# Shaping a minibinder against methylglyoxal synthase

An arginine on a loop offers a positive charge at the edge of this site on bacterial methylglyoxal synthase. Beside it, the target's helices present a patch of alanine, leucine and isoleucine. Our binder is a 63-residue design that meets this surface with two helices. Every structure and outcome here is a computed prediction, untested at the bench.

Target sequence: MDVRMALVAHDAAKATMLSLASEYMDVLRTCRVCATRTTGKLLSERLALDVECLHSGPRGGDIQIAARIAGGLIDALIFLRDPLAAHPHQADVSALLRLSDLANVVCATNEATARVVLDALRCARTAGA

Starting binder: SRRERRLAILQAFAEMIDNATEEAAEERRNAEDAVDQEEADELLDEYAEQRREVDEMIEEAAQ

Co-folded model of the target and the binder:
């Protein structure tokens, strides 16, 4: 069963997302991955990861992810951003995370938590083989 | 209950659509050229369609 995973990285967090994805390629290749456009392009071009690219955040990519979460189509969300940076759509970020809580989606909003999630998925694959 | 949780999810998503619609509408009002105006109009149309679909889901879940 493929885990359905959404990946979002704003601005400076794209470098962190790329590093994480590179380290966990073995896990991510077993997932059905979608991402906002610039994050998805980065991952597919730099790592050859098969990623469904949604719209960019300003073009409604966050709403596309929200629609999937509300529809029960997302198992895990990894959402990385610079917590010190002001973001024009900060309220939209908070709303997406609240929606994920309501829908009981696995959610990581920082690198440390993302590693815990990805480690757990890696272990489940090897234990259930 | 499961019904209450589903309604809460759909209502939270509807609020997200409404907020995004307000932001796109402001961008439409502030757009100075035709390309930016058209992009905002397309986004507003997409959000209106999503809002109608969510309204239908809310009605179904409330029954």
């Amino acid at each position: 069963m493929d885990v359905r995973m959404a990946l979002v990285a704003h601005d400076a967090a794209k470098a962190t997302m790329l590093s994480l994805a590179s380290e966990y390629m073995d896990v991510l290749r077993t997932c059905r991955v979608c991402a906002t456009r610039t994050t998805g392009k980065l991952l597919s071009e730099r790592l050859a990861l098969d990623v469904e690219c949604l719209h960019s955040g300003p073009r409604g990519g966050d709403i596309q992810i929200a629609a999937r979460i509300a529809g029960g189509l997302i198992d895990a969300l990894i959402f990385l951003r610079d917590p010190l940076a002001a973001h024009p759509h900060q309220a939209d970020v908070s709303a997406l995370l609240r929606l994920s809580d309501l829908a009981n989606v696995v959610c990581a909003t920082n690198e440390a938590t993302a590693r815990v999630v990805l480690d757990a998925l890696r272990c489940a694959r090897t234990a259930g083989a | 209950s499961r019904r209450e949780r589903r309604l809460a999810i759909l209502q939270a998503f509807a609020e997200m659509i409404d907020n995004a619609t307000e932001e796109a509408a402001e961008e439409r009002r502030n757009a100075e050229d035709a390309v930016d105006q058209e992009e905002a109009d397309e986004l507003l149309d997409e959000y209106a369609e999503q809002r109608r679909e969510v309204d239908e889901m809310i009605e179904e879940a409330a029954q």

Each mutant of the binder is made from, and compared with, the best design so far, which we call the working design.

## Arg5→Ile

What's the verdict on Arg5→Ile, in the first helix? Unfavorable: predicted binding is far weaker. Arg5 hydrogen-bonds to the backbone of the target's Leu102, which an isoleucine side chain cannot do. The mutant has no reliable placement on the target, suggesting that this bond helps anchor the helix.

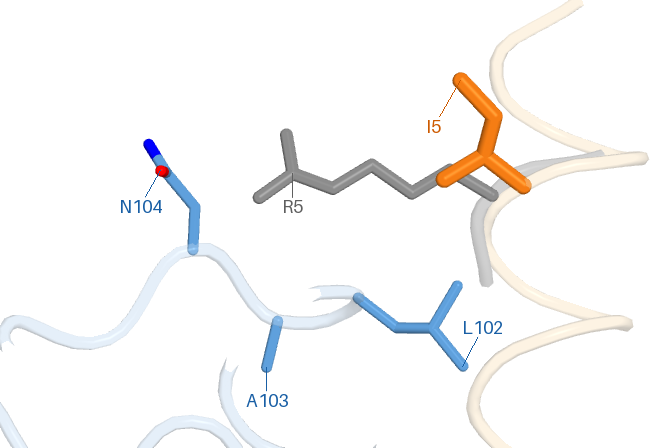
Arg5→Ile laid onto the earlier design's pose near the target's Leu102, Ala103 and Asn104, with the old side chain gray, the new one orange and target residues blue. Here and below, any dashes link polar atoms that lie close in one sampled model; the text follows the consensus of the predictions, so the two can differ.

## Met16→Phe

Would Met16→Phe hurt how the binder sticks? Yes, it's predicted to hurt badly. Met16, in the first helix, nestles among the target's Ile63, Ala66, Ala95, Leu96 and Leu99. With phenylalanine, no convincing complex emerges. Both are hydrophobic, but a flexible chain probably fits this space better than a rigid ring.

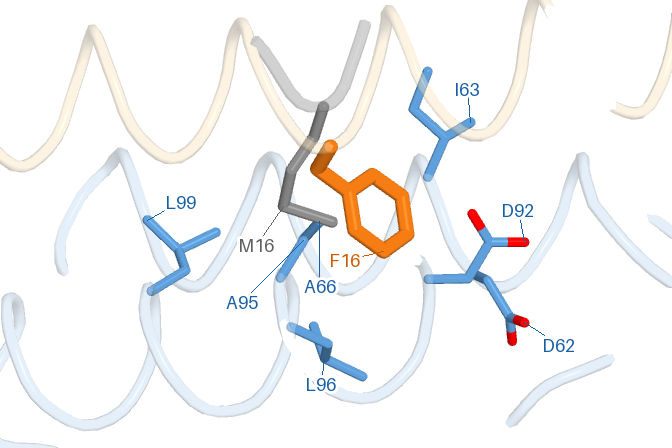
Met16→Phe among the target's Ile63, Ala66, Ala95, Leu96 and Leu99.

## Ala8→Gly, Glu15→Trp and Glu23→Ile

Do Ala8→Gly, Glu15→Trp and Glu23→Ile, all in the first helix, strengthen binding? No, predicted binding gets much weaker. Trp15 gives up the salt bridge to the target's Arg98 and finds no lasting partner. Ile23 trades an acid near the target's Asp92 for contact with its His89. Gly8, like alanine, only grazes the target's Leu102, and Arg5 loses its hydrogen bond there. Lost polar contacts and glycine's tendency to loosen helices could each contribute.

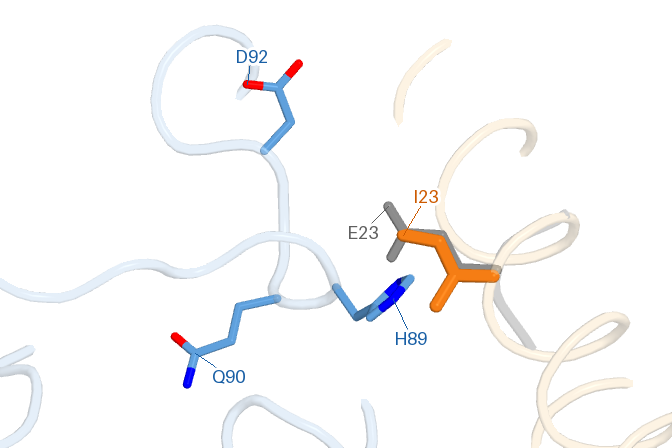
Glu23→Ile near the target's His89, Gln90 and Asp92.

## Ala12→Val

How does Ala12→Val fare? Unfavorably, with weaker predicted binding. Ala12 hardly reaches the target's Arg98, Leu99 and Leu102, while valine presses against all three. The binder's Ala8 and Ile9 also gain contacts, but Met16 loses the target's Leu99. Perhaps valine, branching close to the backbone, nudges the first helix out of its preferred seat.

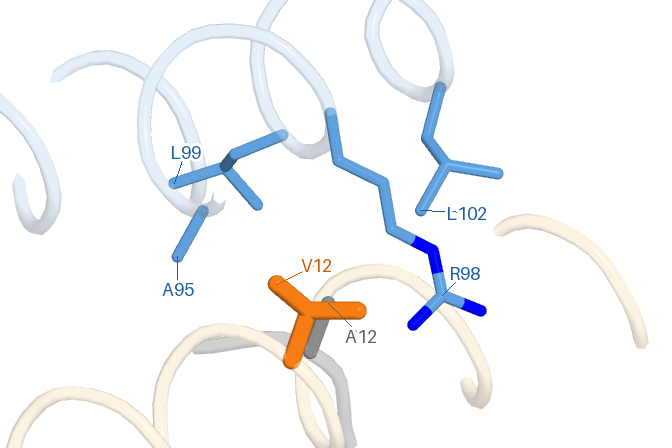
Ala12→Val beside the target's Arg98, Leu99 and Leu102.

## Glu23→Arg

Would Glu23→Arg hurt? No, it likely has no real effect on predicted binding. Reversing the charge turns a close approach of two acids into a salt bridge with the target's Asp92, and the binder's Ala8 gains contact with the target's Leu102. Water may compete for the charges enough to cancel the benefit. The working design keeps Glu23.

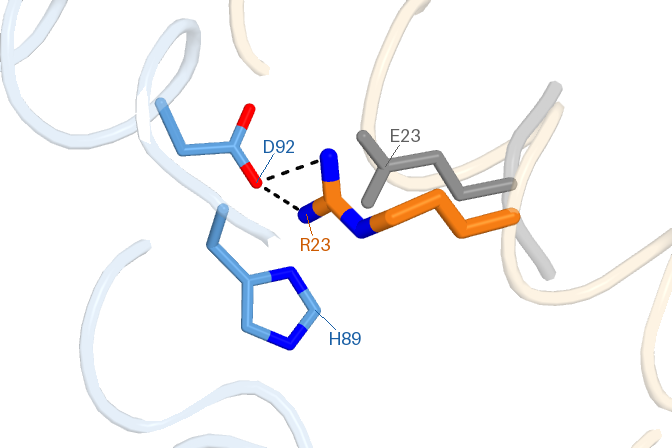
Glu23→Arg with the target's His89 and Asp92.

## Phe13→Trp

Does Phe13→Trp strengthen binding? No, predicted binding drops steeply. From the first helix, Phe13 lies across the target's Ile63, Ala66, Ala67 and Ala70, where small alanines leave room for a ring. The tryptophan mutant cannot be placed with confidence, perhaps because its double ring overfills that space.

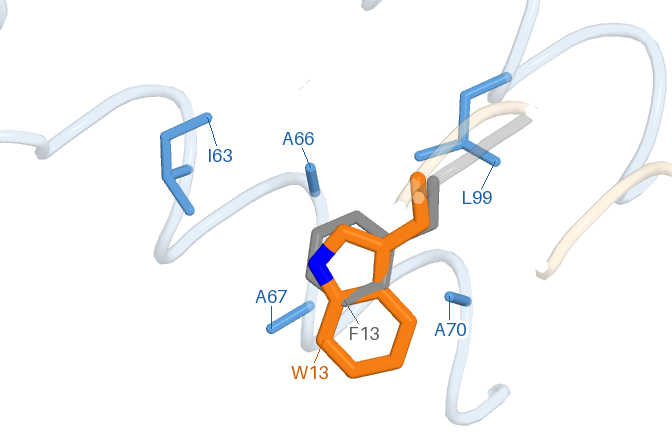
Phe13→Trp against the target's Ile63, Ala66, Ala67 and Ala70.

## Ile17→Phe, Glu46→His and Tyr47→Leu

What's the verdict on Ile17→Phe with Glu46→His and Tyr47→Leu in the second helix? Unfavorable: far weaker predicted binding. In the working design, Tyr47 rests on the target's Ile63, Ile17 brushes that same residue, and Glu46 skims the target's His55. The mutant's position is uncertain. Moving aromatic bulk around Ile63 may spoil the fit, but no single mutation can be blamed.

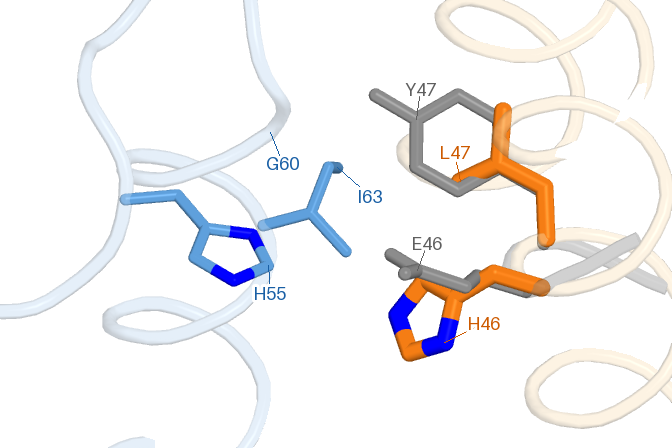
Glu46→His and Tyr47→Leu laid onto the earlier design's pose, near the target's His55, Gly60 and Ile63.

## Phe13→Leu, Met16→Gly and Ile17→Phe

Would Phe13→Leu, Met16→Gly and Ile17→Phe hurt? Yes, severely, by prediction, and no dependable binding arrangement remains. Leucine removes the ring over the target's alanines, glycine vacates methionine's hydrophobic niche, and Phe17 adds bulk where isoleucine scarcely met the target's Ile63. Together they probably dismantle the center of the interface.

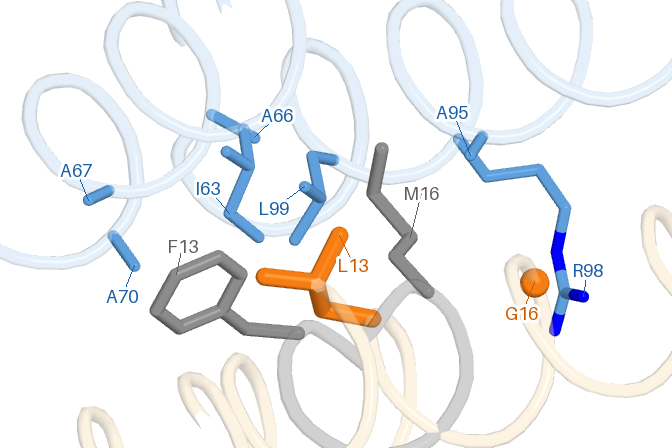
Phe13→Leu and Met16→Gly facing the target's Ile63, Ala66, Ala67, Ala70, Ala95 and Leu99.

## Met16→Arg, Leu43→Val and Glu46→Leu

Do Met16→Arg, Leu43→Val and Glu46→Leu strengthen binding? No, predicted binding is much weaker, with no trustworthy placement. Leu43 and Glu46 make only glancing contacts, with the target's Pro58 to Gly60 and its His55 respectively. Arginine brings a charge into Met16's nonpolar surroundings, making it the natural suspect, though it is not tested alone.

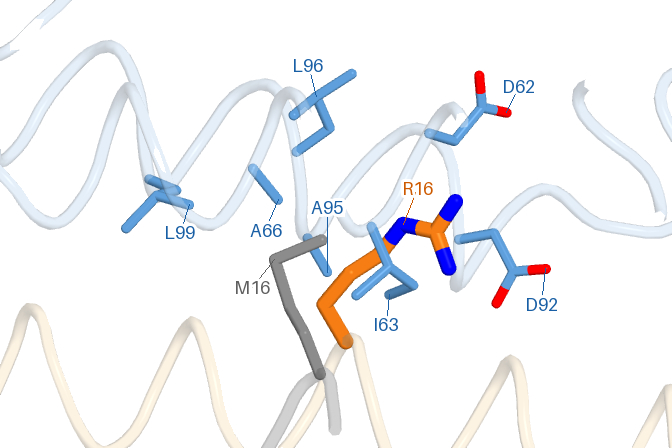
Met16→Arg near the target's Asp62, Ile63, Ala66, Asp92, Leu96 and Leu99.

## Ala12→Ser, Glu23→Arg and Gln50→Tyr

How do Ala12→Ser, Glu23→Arg and Gln50→Tyr fare together? Favorably, with stronger predicted binding. Ser12 touches the target as lightly as alanine does, and Arg23 again pairs with the target's Asp92. On the second helix, Tyr50 covers the target's Ile63 and Ala67, where glutamine only brushed Ile63. The binder's Glu46 also gains a hydrogen bond to the target's His55.

Since Arg23 alone changes little, the tyrosine's broad ring is a plausible source of the gain, but this mutant cannot isolate it. All three mutations enter the working design.

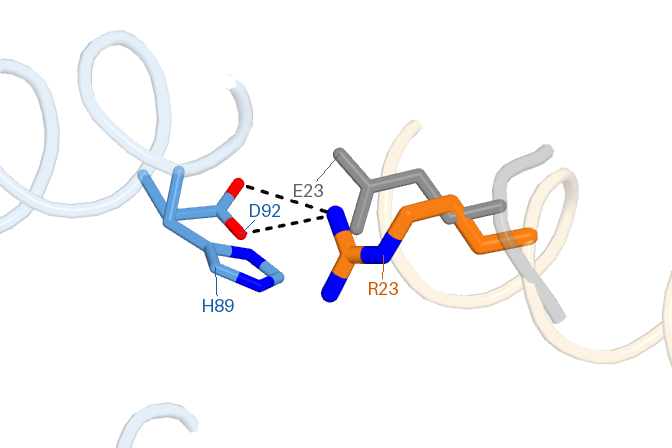
Glu23→Arg beside the target's His89 and Asp92.

## Leu10→Met, Arg23→Phe and Glu42→Phe

Would Leu10→Met, Arg23→Phe and Glu42→Phe hurt? Yes, they're predicted to hurt. Met10 and Phe42 reach the target's Ala70 and His55 respectively, from positions with no stable contact in the working design. Phe23 swaps the salt bridge to the target's Asp92 for packing against its His89. Meanwhile, Glu46 loses its hydrogen bond and Tyr47 leaves the target's Gly60. The added hydrophobic contacts apparently fail to repay these losses.

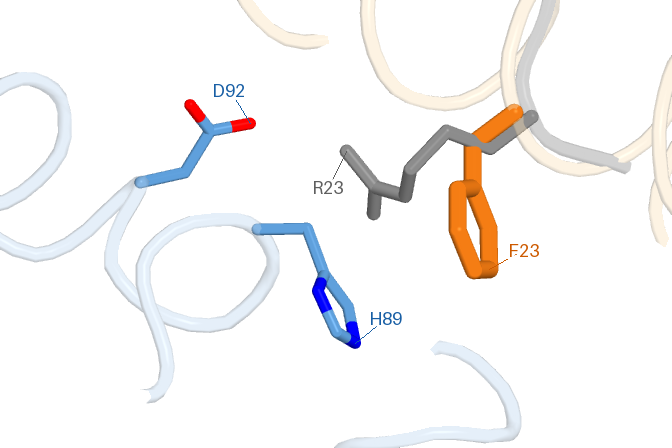
Arg23→Phe near the target's His89 and Asp92.

## Ala40→Leu

Does Ala40→Leu, in the second helix, strengthen binding? Yes, predicted binding strengthens. Alanine makes no lasting contact, whereas leucine reaches the target's Arg59, and the binder's Asp36 gains a salt bridge to that same residue. Arginine has a hydrocarbon stem as well as a charged tip, so pairing a leucine with an acid probably suits both parts. Leu40 joins the working design.

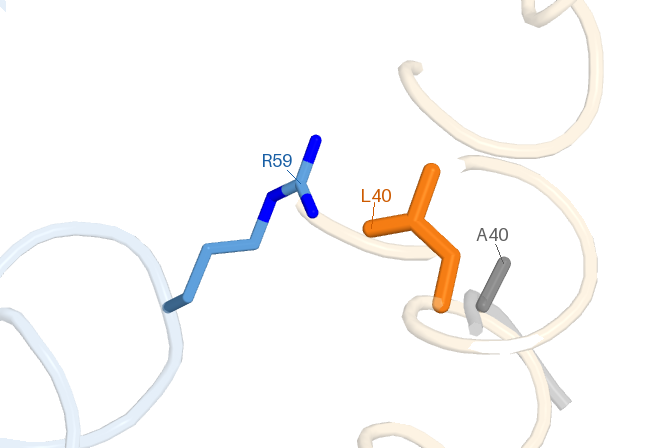
Ala40→Leu next to the target's Arg59.

## Glu46→Met

What's the verdict on Glu46→Met? Indifferent: no real change in predicted binding. Methionine exchanges the hydrogen bond to the target's His55 for packing against its His55, Gly60 and Gln64. Met16 gains contact with the target's Ile63, but Leu40 slips off its Arg59. The trade looks even, and Glu46 stays.

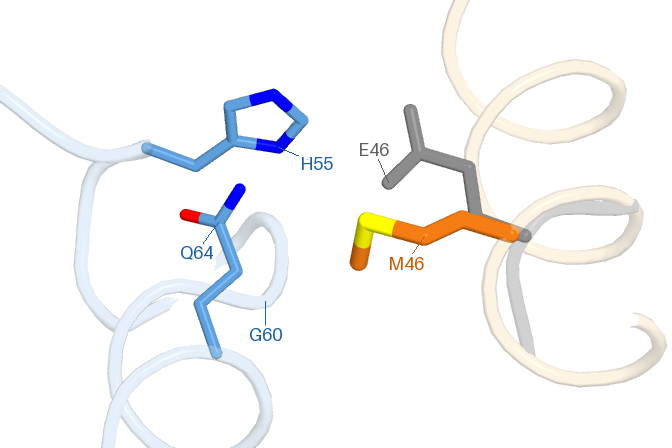
Glu46→Met with the target's His55, Gly60 and Gln64.

## Leu43→Ile

Would Leu43→Ile hurt? No, the prediction shows no real effect. Leu43 now leans on the target's Arg59, and isoleucine does likewise, with the binder's Glu39 adding some packing there. Either shape seems to serve, and the working design retains leucine.

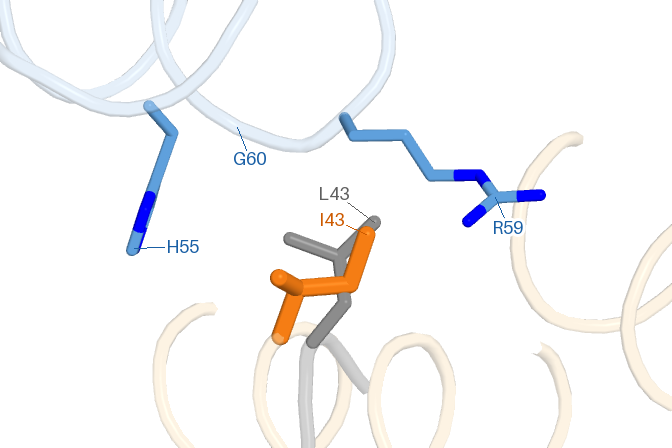
Leu43→Ile near the target's His55, Arg59 and Gly60.

## Phe13→Val

Does Phe13→Val strengthen binding? No, predicted binding gets far weaker. Valine keeps the target's Ala66 and Ala70 and picks up its Leu99, but loses its Ala67. Although Met16 and Tyr50 gain contacts, Ile9 leaves the target's Ala70, and both Asp36 and Leu40 release its Arg59. With larger and smaller replacements both faring poorly, phenylalanine seems sized to seat the whole binder.

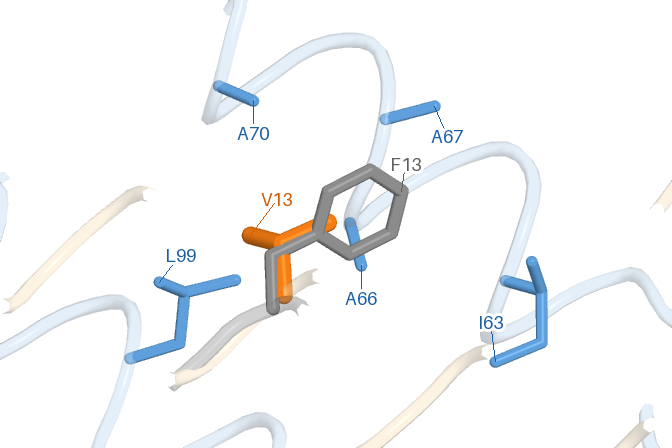
Phe13→Val facing the target's Ala66, Ala67, Ala70 and Leu99.

## Ser12→Glu

How does Ser12→Glu fare? Indifferently, with predicted binding about the same. Glutamate lies against the target's Arg98, Leu99 and Leu102, which serine hardly touches, and forms a salt bridge with Arg98. The binder's Ile9 also reaches the target's Leu99. These contacts don't explain the lack of gain, and Ser12 remains.

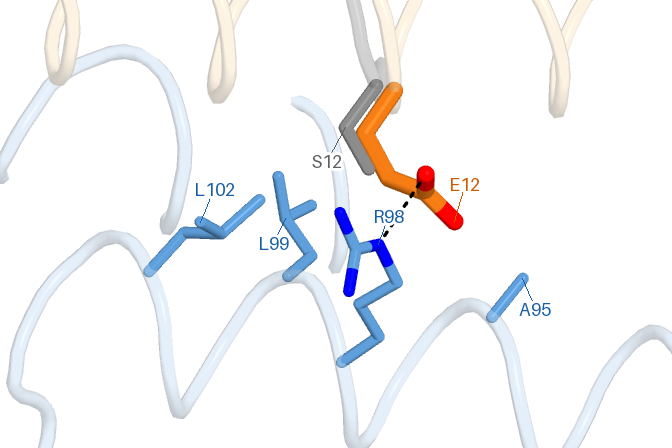
Ser12→Glu beside the target's Arg98, Leu99 and Leu102.

## Ser12→Leu, Leu43→Ile and Ala61→Val

Would Ser12→Leu, Leu43→Ile and Ala61→Val hurt? No, little change in binding is expected. Leu12 settles against the target's Arg98, Leu99 and Leu102, Ile43 stays on its Arg59, and position 61 remains out of steady contact. The binder's Ala8 reaches the target's Leu102, while Glu39 packs against the target's Arg59 and forms a salt bridge with its Arg37. More contacts again bring no predicted gain, so none of these mutations is kept.

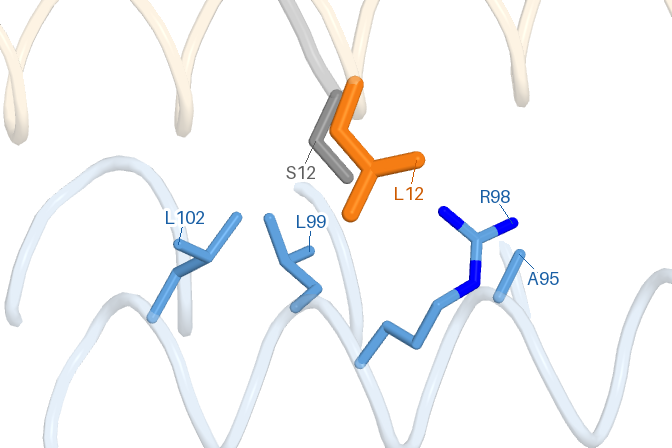
Ser12→Leu with the target's Arg98, Leu99 and Leu102.

## What this target wants

The best design carries Ala12→Ser, Glu23→Arg, Ala40→Leu and Gln50→Tyr. It is predicted to bind far better than the starting binder, with a confidently modelled interface.

Final binder: SRRERRLAILQSFAEMIDNATERAAEERRNAEDAVDQEELDELLDEYAEYRREVDEMIEEAAQ

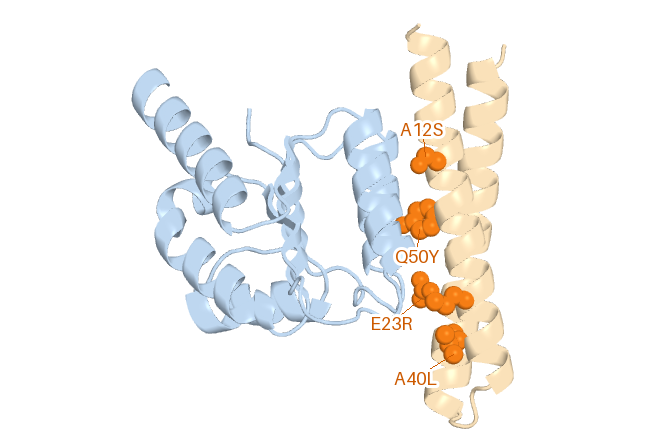
The final complex, with the target pale blue, the binder pale orange and side chains that differ from the start as orange spheres.

The predictions favor a closely fitted hydrophobic center on the first helix: Phe13 over the target's Ala66, Ala67 and Ala70, flexible Met16 among its Ala66, Ala95, Leu96 and Leu99, and Ile9 alongside. They also favor keeping Arg5, which hydrogen-bonds to the target's backbone at Leu102; Arg6 does likewise at Ala70.

On the second helix, the favored design places Tyr47 and Tyr50 against the target's Ile63. It surrounds the target's Arg59 with aliphatic side chains at positions 40 and 43 and with the acids Asp36 and Glu39, joined by Glu27 from the first helix.

Other positions are more forgiving. Position 46 accepts glutamate or methionine, and position 12 accepts serine, glutamate or, in combination, leucine, although valine fares worse than alanine. Arg23 complements the target's Asp92 but brings no predicted gain alone. Above all, the predictions argue against resizing Phe13, replacing Met16, or giving up Arg5's hydrogen bond, and against assuming that an extra contact means a better binder.